# Redesigning a minibinder for a bacterial DUF3800 protein

The target was a bacterial DUF3800 domain-containing protein.

Target sequence: MENLYCYVDETGQDTKGTLFCVCCTVVVSAAMRDQLEKILEDIEHASRKRSKWQKTDKKVRRAFLDALISHRHDLEGCVYVEHFYRIVDYTEATIEAIARSVGRSPHPGVPVVVYIDGLSKHMVNVVGVGLRRYGLMVGKVKGLKDEQSALIRLSDAVAGFVRDYLEGQDYTKKYYAELLKVGAVIEV

Starting binder sequence: MNELFRQSKESFEDLVARGASFEELVKFVEFMEEEMEEDGLYPENYEKEEKEVYDKFIKTLKEKKKR

Predicted structure:
């Protein structure tokens, strides 16, 4: 039985709507989820990344990105990003990003399990209603904390990186071009 | 009631309201059963409210099967 598992994080709420970035890591099975969790833990160990992207120094950020590129074949087709400008409804933007990411994934017509970093219990129902409105077969919506999943931490890192790129940090241009070229990150 | 059952009830009702086929509804119930079994939950040990939700799913499937 194939189910989708979608791991979501966002960044940019501190910009007060100027820029908001959402990353959805979508895997097509529990087996792929478990395999990718091991790979990501190895990547984190090798790069010495131990913190959220915003708190990770630039040397570690580069090492982490180098490691992602080295593992591109394991990530291909899994990581989706969307950014928004001049936004007032962060929850609706997140719902749209999830729906578009799932729709671009290999198996969009199966039940999807959605994990969102730091989602409050009140917002679980709001997200579920929104995803059903987009026509998704919603299996479960649940908040996770980053210590609970390497897949959530990947979404945190990629969302933060995309924000750095859009804010014009020079070192990011080469990395983003390469991640897109090899299919390790997909723009929706 | 277990959170998965609460969300499953909402999703199943939404699928029915959208005109989901028997096959789509069966796929959804199979997903729910698999997720519950990963946590050690089987129909034999569902709580009362959970069993009521599950029985309604099964009743709806039986009604829809007679096409």
């Amino acid at each position: 039985m194939e189910n989708l598992y979608c791991y979501v994080d966002e960044t940019g709420q501190d910009t007060k709507g100027t820029l908001f970035c959402v990353c959805c890591t979508v895997v097509v099975s529990a087996a792929m989820r478990d395999q990718l969790e091991k790979i990501l833990e190895d990547i984190e160990h090798a790069s010495r990344k131990r913190s959220k992207w915003q708190k990770t120094d630039k040397k570690v950020r580069r090492a982490f990105l180098d490691a992602l590129i080295s593992h591109r074949h394991d990530l291909e087709g899994c990581v989706y990003v969307e950014h928004f400008y001049r936004i007032v409804d962060y929850t609706e933007a997140t719902i749209e990003a999830i729906a578009r990411s799932v729709g671009r994934s290999p198996h969009p017509g199966v039940p999807v399990v959605v994990y969102i970093d730091g989602l409050s219990k009140h917002m679980v129902n709001v997200v579920g209603v929104g995803l059903r409105r987009y026509g998704l077969m919603v299996g479960k919506v649940k908040g996770l904390k980053d210590e609970q999943s390497a897949l959530i931490r990947l979404s945190d890192a990629v969302a933060g990186f995309v924000r750095d790129y859009l804010e014009g940090q020079d070192y990011t241009k080469k990395y983003y071009a390469e991640l897109l070229k090899v299919g390790a990150v997909i723009e929706v | 009631m277990n959170e998965l059952f609460r969300q499953s009830k909402e999703s199943f009702e939404d699928l029915v309201a959208r005109g989901a086929s028997f096959e789509e509804l069966v796929k959804f119930v199979e997903f729910m059963e698999e997720e519950m079994e990963e946590d050690g939950l089987y129909p034999e040990n569902y709580e009362k409210e959970e069993k009521e939700v599950y029985d309604k799913f099964i009743k709806t499937l039986k009604e829809k099967k007679k096409r």

All structures and binding outcomes described here were predicted by computer, and none was measured in the laboratory.

## Helix 2 and the target's amino terminus

The first variant, K27M in the binder's second helix, was expected to be a stronger binder than the starting design. Lys27 had rested against only the target's Met1, whereas Met27 also reached Val110, Pro111 and Met137. These target residues form a nonpolar patch, which probably suited a flexible, uncharged side chain better than one ending in a charge. The variant became the working design.

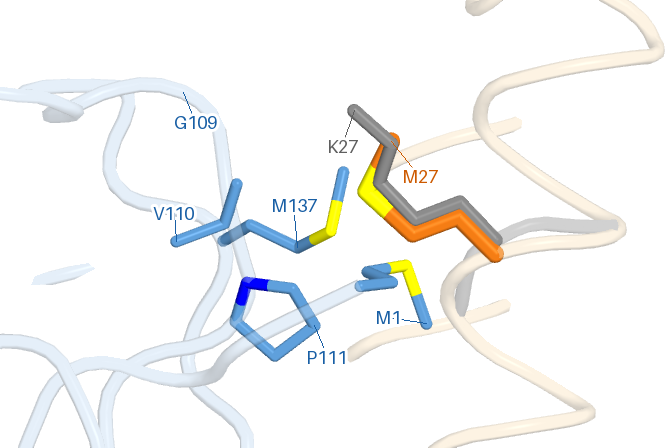
The K27M change, with the old side chain in gray, the new one in orange and target residues, including Met1, Val110, Pro111 and Met137, in blue. Here and below, any dashes link polar atoms that lie close in one sampled model; a bond that most other predictions lack is treated as absent in the text.

One helical turn along, F31T was far inferior by the score and was discarded. The binder's Phe31 had lain against Asn3, Pro111, Val113 and Gly139 of the target, but the threonine variant could not be placed reliably. In this sequence background, a small, partly polar side chain may have given up too much of the ring's packing.

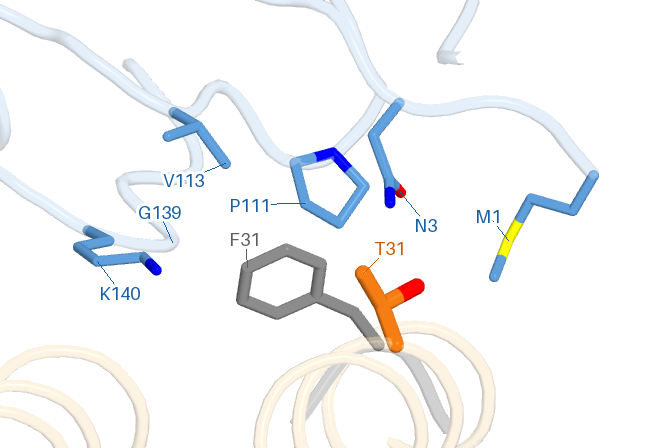
F31T overlaid on the earlier pose, near target residues Asn3, Pro111, Val113 and Gly139.

At the same position, F31L was superior by the score and joined K27M in the working design. Leu31 touched the target's Met1, Glu2 and Pro111 and made a backbone hydrogen bond with Asn3. Its neighbors in the binder gained contacts too: Phe28 with Pro111, and Met32 with Pro111 and Gly139. Leucine is nonpolar but smaller than phenylalanine, and may have let this stretch of helix settle more closely against the target.

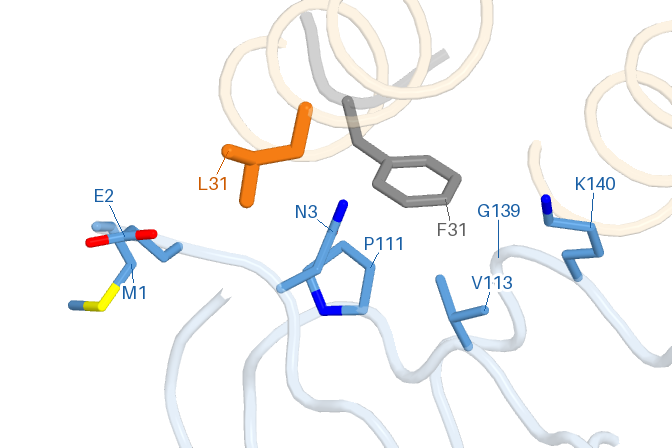
F31L among target residues Met1, Glu2, Asn3, Pro111 and Val113.

## Polar contacts along both helices

In the binder's first helix, R18D gave a variant expected to be a much weaker binder than the working design. Arg18 had leaned on the target's Gly135 and formed hydrogen bonds to the backbone of Gly135 and Leu136. Aspartate is shorter and cannot donate hydrogen bonds to backbone carbonyls, which may explain why no dependable complex emerged. The change was dropped.

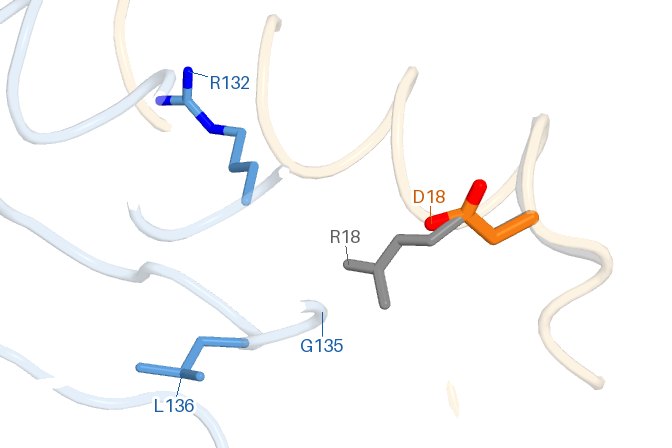
R18D superimposed on the earlier pose, beside the target's Arg132, Gly135 and Leu136.

The helix 2 change E35Q was far inferior by the score and was set aside. Glu35 had made a hydrogen bond to the target's Tyr5, lain against Val113 and Lys140, and formed a salt bridge with that lysine. Glutamine has nearly the same shape but no charge, and the variant's position on the target was uncertain. The salt bridge therefore seemed important, at least in this version of the binder.

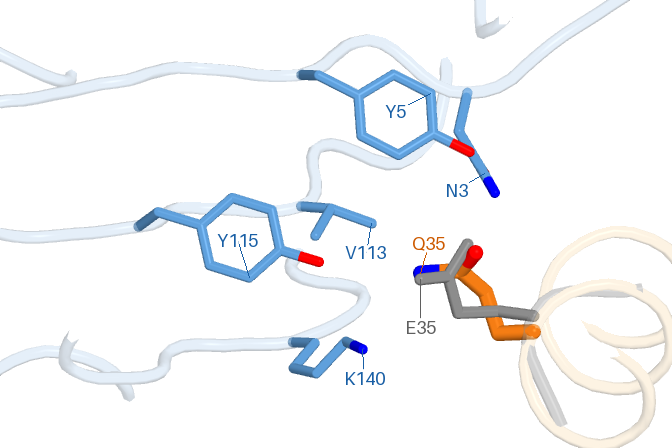
E35Q laid over the earlier pose, with target residues Tyr5, Val113 and Lys140.

Back in helix 1, R18I was expected to make a far weaker binder and was not kept. No trustworthy arrangement of the two proteins was obtained. Isoleucine avoids the negative charge of aspartate, so that charge alone was unlikely to explain the sensitivity of this position. Like aspartate, however, it had no means of replacing the hydrogen bonds from Arg18 to the target's backbone.

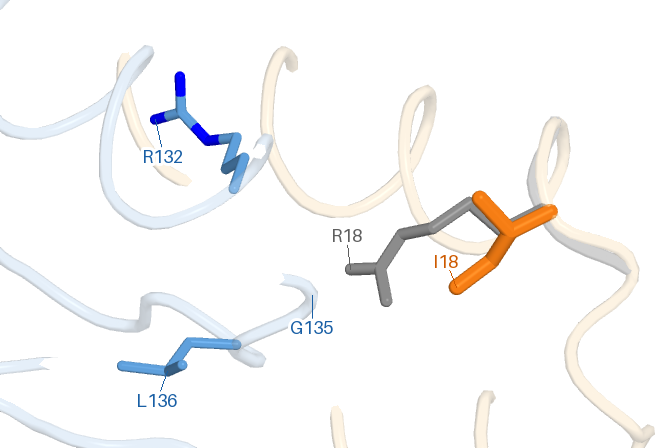
R18I on the earlier pose, next to Arg132, Gly135 and Leu136 of the target.

A small polar replacement, R18S, proved greatly inferior by the score, and the working design retained Arg18. This variant also lacked a well-defined binding mode. Serine can donate a hydrogen bond but was probably too short to reach the target's Gly135 and Leu136. Together, the replacements suggested that the position needed both length and hydrogen bond donors.

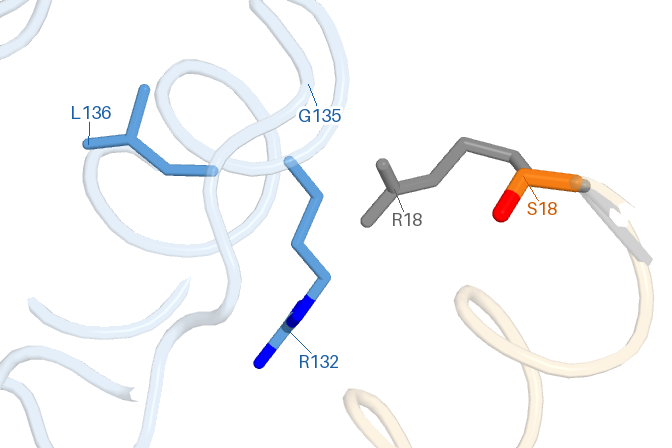
R18S overlaid on the earlier pose, with the target's Arg132, Gly135 and Leu136.

Near the start of helix 1, R6A produced what was expected to be a much weaker binder, and it was rejected. Arg6 had formed a hydrogen bond with Asn125 in a helix of the target. The methyl group of alanine cannot do this, and the loss may have contributed to the variant's uncertain placement.

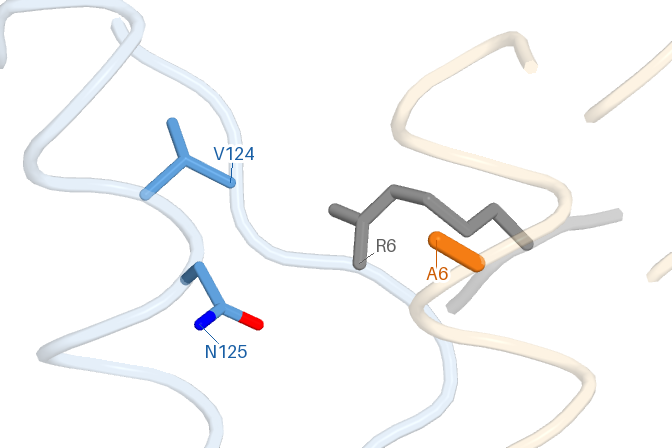
R6A near the target's Val124 and Asn125.

## Charged residues toward the end of helix 2

The charge reversal E37K was superior by the score and was carried forward with K27M and F31L. Neither Glu37 nor Lys37 of the binder made a persistent contact with the target, so the contacts did not explain the gain. One possibility is that lysine eased repulsion within this glutamate-rich stretch of the binder.

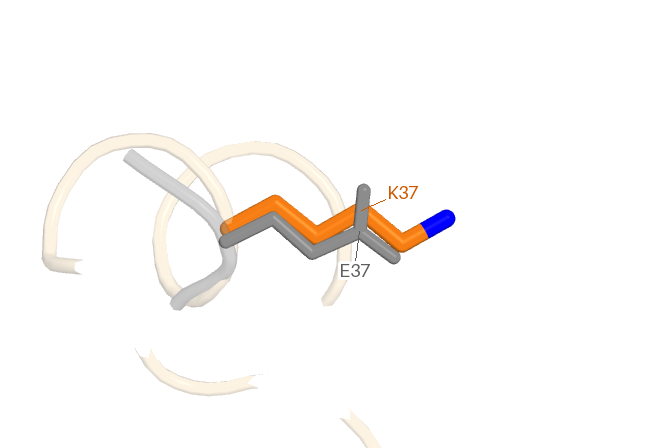
E37K in the binder, with no target residue close enough to be drawn.

Two residues along, D39N was expected to give a far weaker binder than the new working design. The binder's Asp39 had formed a salt bridge with the target's Lys140, and with asparagine there was no reliable model of the complex. Because the two side chains are similar in size, loss of the negative charge was the likeliest cause. Asp39 stayed.

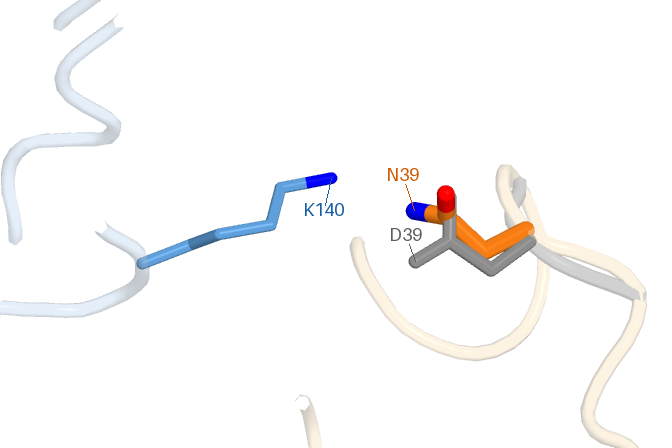
D39N superimposed on the earlier pose, beside the target's Lys140.

## Contacts with the target's Val141, Pro111 and Asn125

By the score, the helix 1 variant Q7M was far inferior, and it went no further. Gln7 had rested on the target's Lys140 and made a hydrogen bond to the backbone of Val141, in a strand. The methionine variant could not be positioned with any certainty. Methionine has comparable length but no amide, which suggested that filling the space was insufficient without the hydrogen bond.

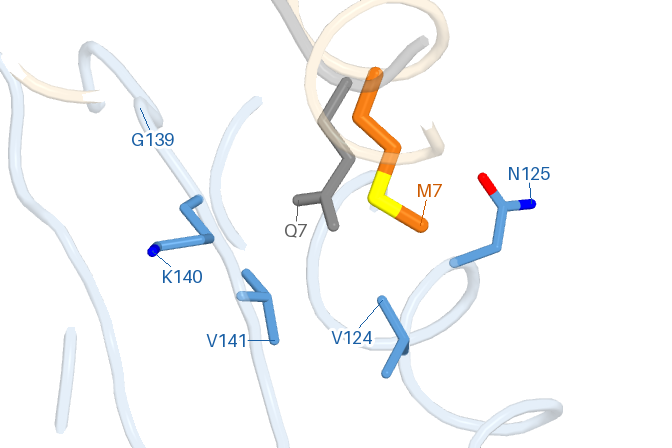
Q7M laid over the earlier pose, near target residues Gly139, Lys140 and Val141.

With F28P, in helix 2, the design was expected to be a much weaker binder, so Phe28 was retained. Its ring had contacted the target's Pro111, whereas the variant yielded no credible complex. Proline removes the aromatic surface and also lacks the backbone amide hydrogen that helps hold a helix together. Either effect could have been responsible.

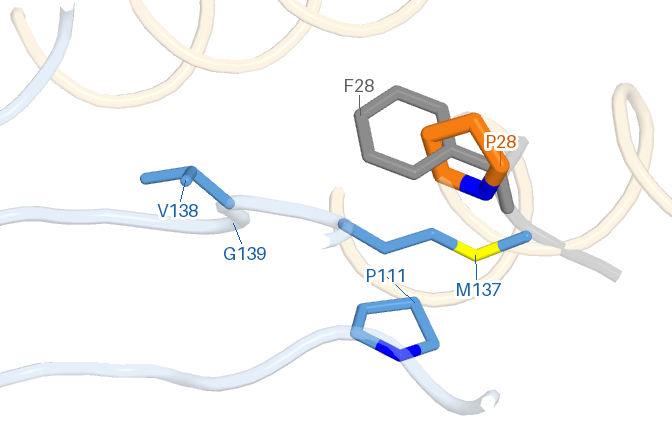
F28P on the earlier pose, with the target's Pro111, Met137, Val138 and Gly139.

The next variant, R6N in helix 1, was inferior by a wide margin on the score and was discarded. Asn6 had no lasting contact with the target, so the hydrogen bond from Arg6 to the target's Asn125 went unreplaced. The binder's Glu24 also lost its contact with the target's Met137. Taken with the alanine result, this pointed to a need for the reach or charge of arginine, since polarity alone did not suffice.

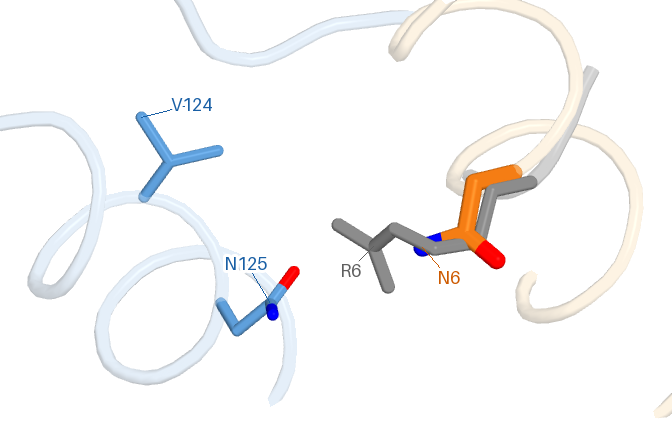
R6N alongside target residues Val124 and Asn125.

## The surface around the target's Asn3 and Tyr5

One variant combined L15A in helix 1 with L31T, E33D and E35Q in helix 2. It was expected to be a stronger binder, and all four changes entered the working design.

The binder's Leu15 had pressed against the target's Met137, which Ala15 only grazed. Thr31 lay against the target's Asn3 and Pro111, giving up the contacts of Leu31 with Met1 and Glu2 and the backbone hydrogen bond with Asn3. Binder position 33 had no regular contact before or after. Gln35 preserved the hydrogen bond to the target's Tyr5 and the packing against Val113 and Lys140, while a hydrogen bond to Lys140 replaced the salt bridge.

Other binder residues adjusted as well. Met27 picked up contact with the target's Pro111, and Phe28 with Met137, while Gln7 ceased to rest on Lys140. Arg18 left the target's Gly135 and formed a hydrogen bond to the backbone of Arg132.

Threonine at position 31 and glutamine at position 35 had each fared very poorly as single changes in earlier designs, so their effects appeared to depend on the surrounding sequence. The smaller side chains may together have let the helices seat differently, but the gain could not be assigned to any one change.

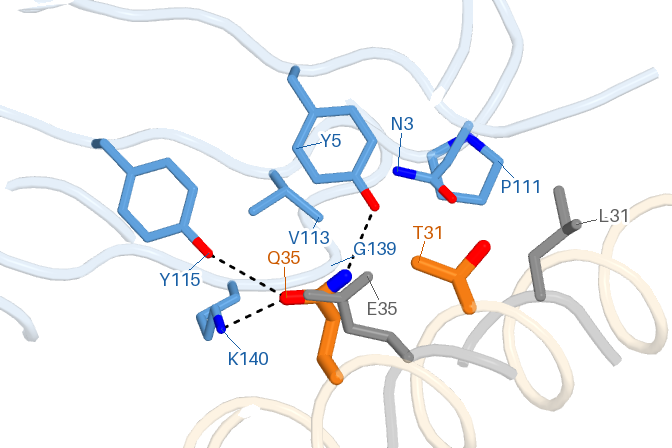
E35Q and L31T among target residues Asn3, Tyr5, Pro111, Val113 and Lys140.

Also in helix 2, E34D left the score essentially unchanged and was not adopted. Glu34 had only brushed the target's Asn3 and Tyr5, and the shorter Asp34 made no sustained contact. With the charge preserved, so marginal a contact apparently mattered little.

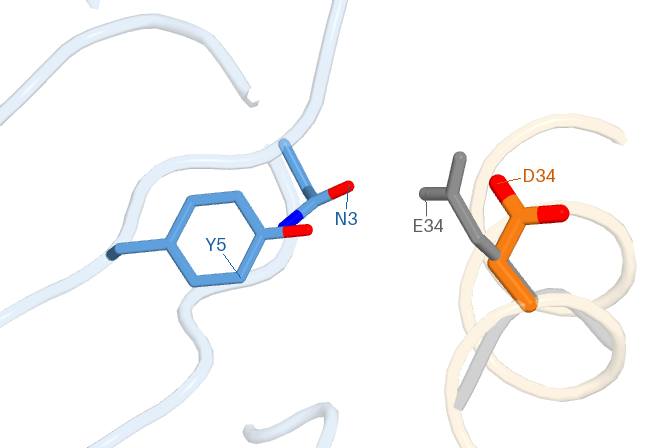
E34D near the target's Asn3 and Tyr5.

## The interface as a whole

The best design carried L15A, K27M, F31T, E33D, E35Q and E37K, with position 31 having passed through leucine. It was expected to be a far stronger binder than the starting design, and its interface was predicted with confidence.

Final binder sequence: MNELFRQSKESFEDAVARGASFEELVMFVETMDEQMKEDGLYPENYEKEEKEVYDKFIKTLKEKKKR

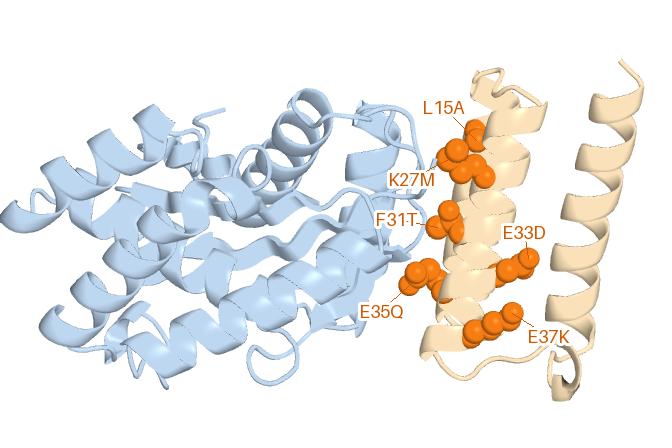
The whole final complex, with the target in pale blue, the binder in pale orange and the side chains that differ from the start as orange spheres.

On helix 1, the predictions favored polar side chains able to reach the target's backbone. In the final complex, the binder's Gln7 bonded to the backbone of Val141, Ser11 to that of Val138, and Arg18 to that of Arg132. The target's Arg132 also received a salt bridge from Glu10, a hydrogen bond from Ser11 and packing from Asp14, although these binder positions were never varied. Arginine was preferred at position 6 when tested, even though its bond to the target's Asn125 was not among the final contacts.

On helix 2, the predictions favored nonpolar Met27 and Phe28 against the target patch formed by Met1, Val110, Pro111 and Met137. Farther along, acidic binder residues met basic target residues, with Asp39 pairing with Lys140 and Lys142, and the unvaried Glu38 with Arg33. Position 31 packed against the target's Pro111, and position 35 supplied a polar partner for Tyr5 and Lys140. Leucine and glutamate, respectively, were preferred there in single comparisons, while threonine and glutamine succeeded only within the combined variant.

The predictions weighed against shortening Arg6 or Arg18, removing the amide of Gln7, neutralizing Asp39, or placing proline at position 28. They favored a binder that kept these polar anchors and covered the target's nonpolar patch from an unbroken helix.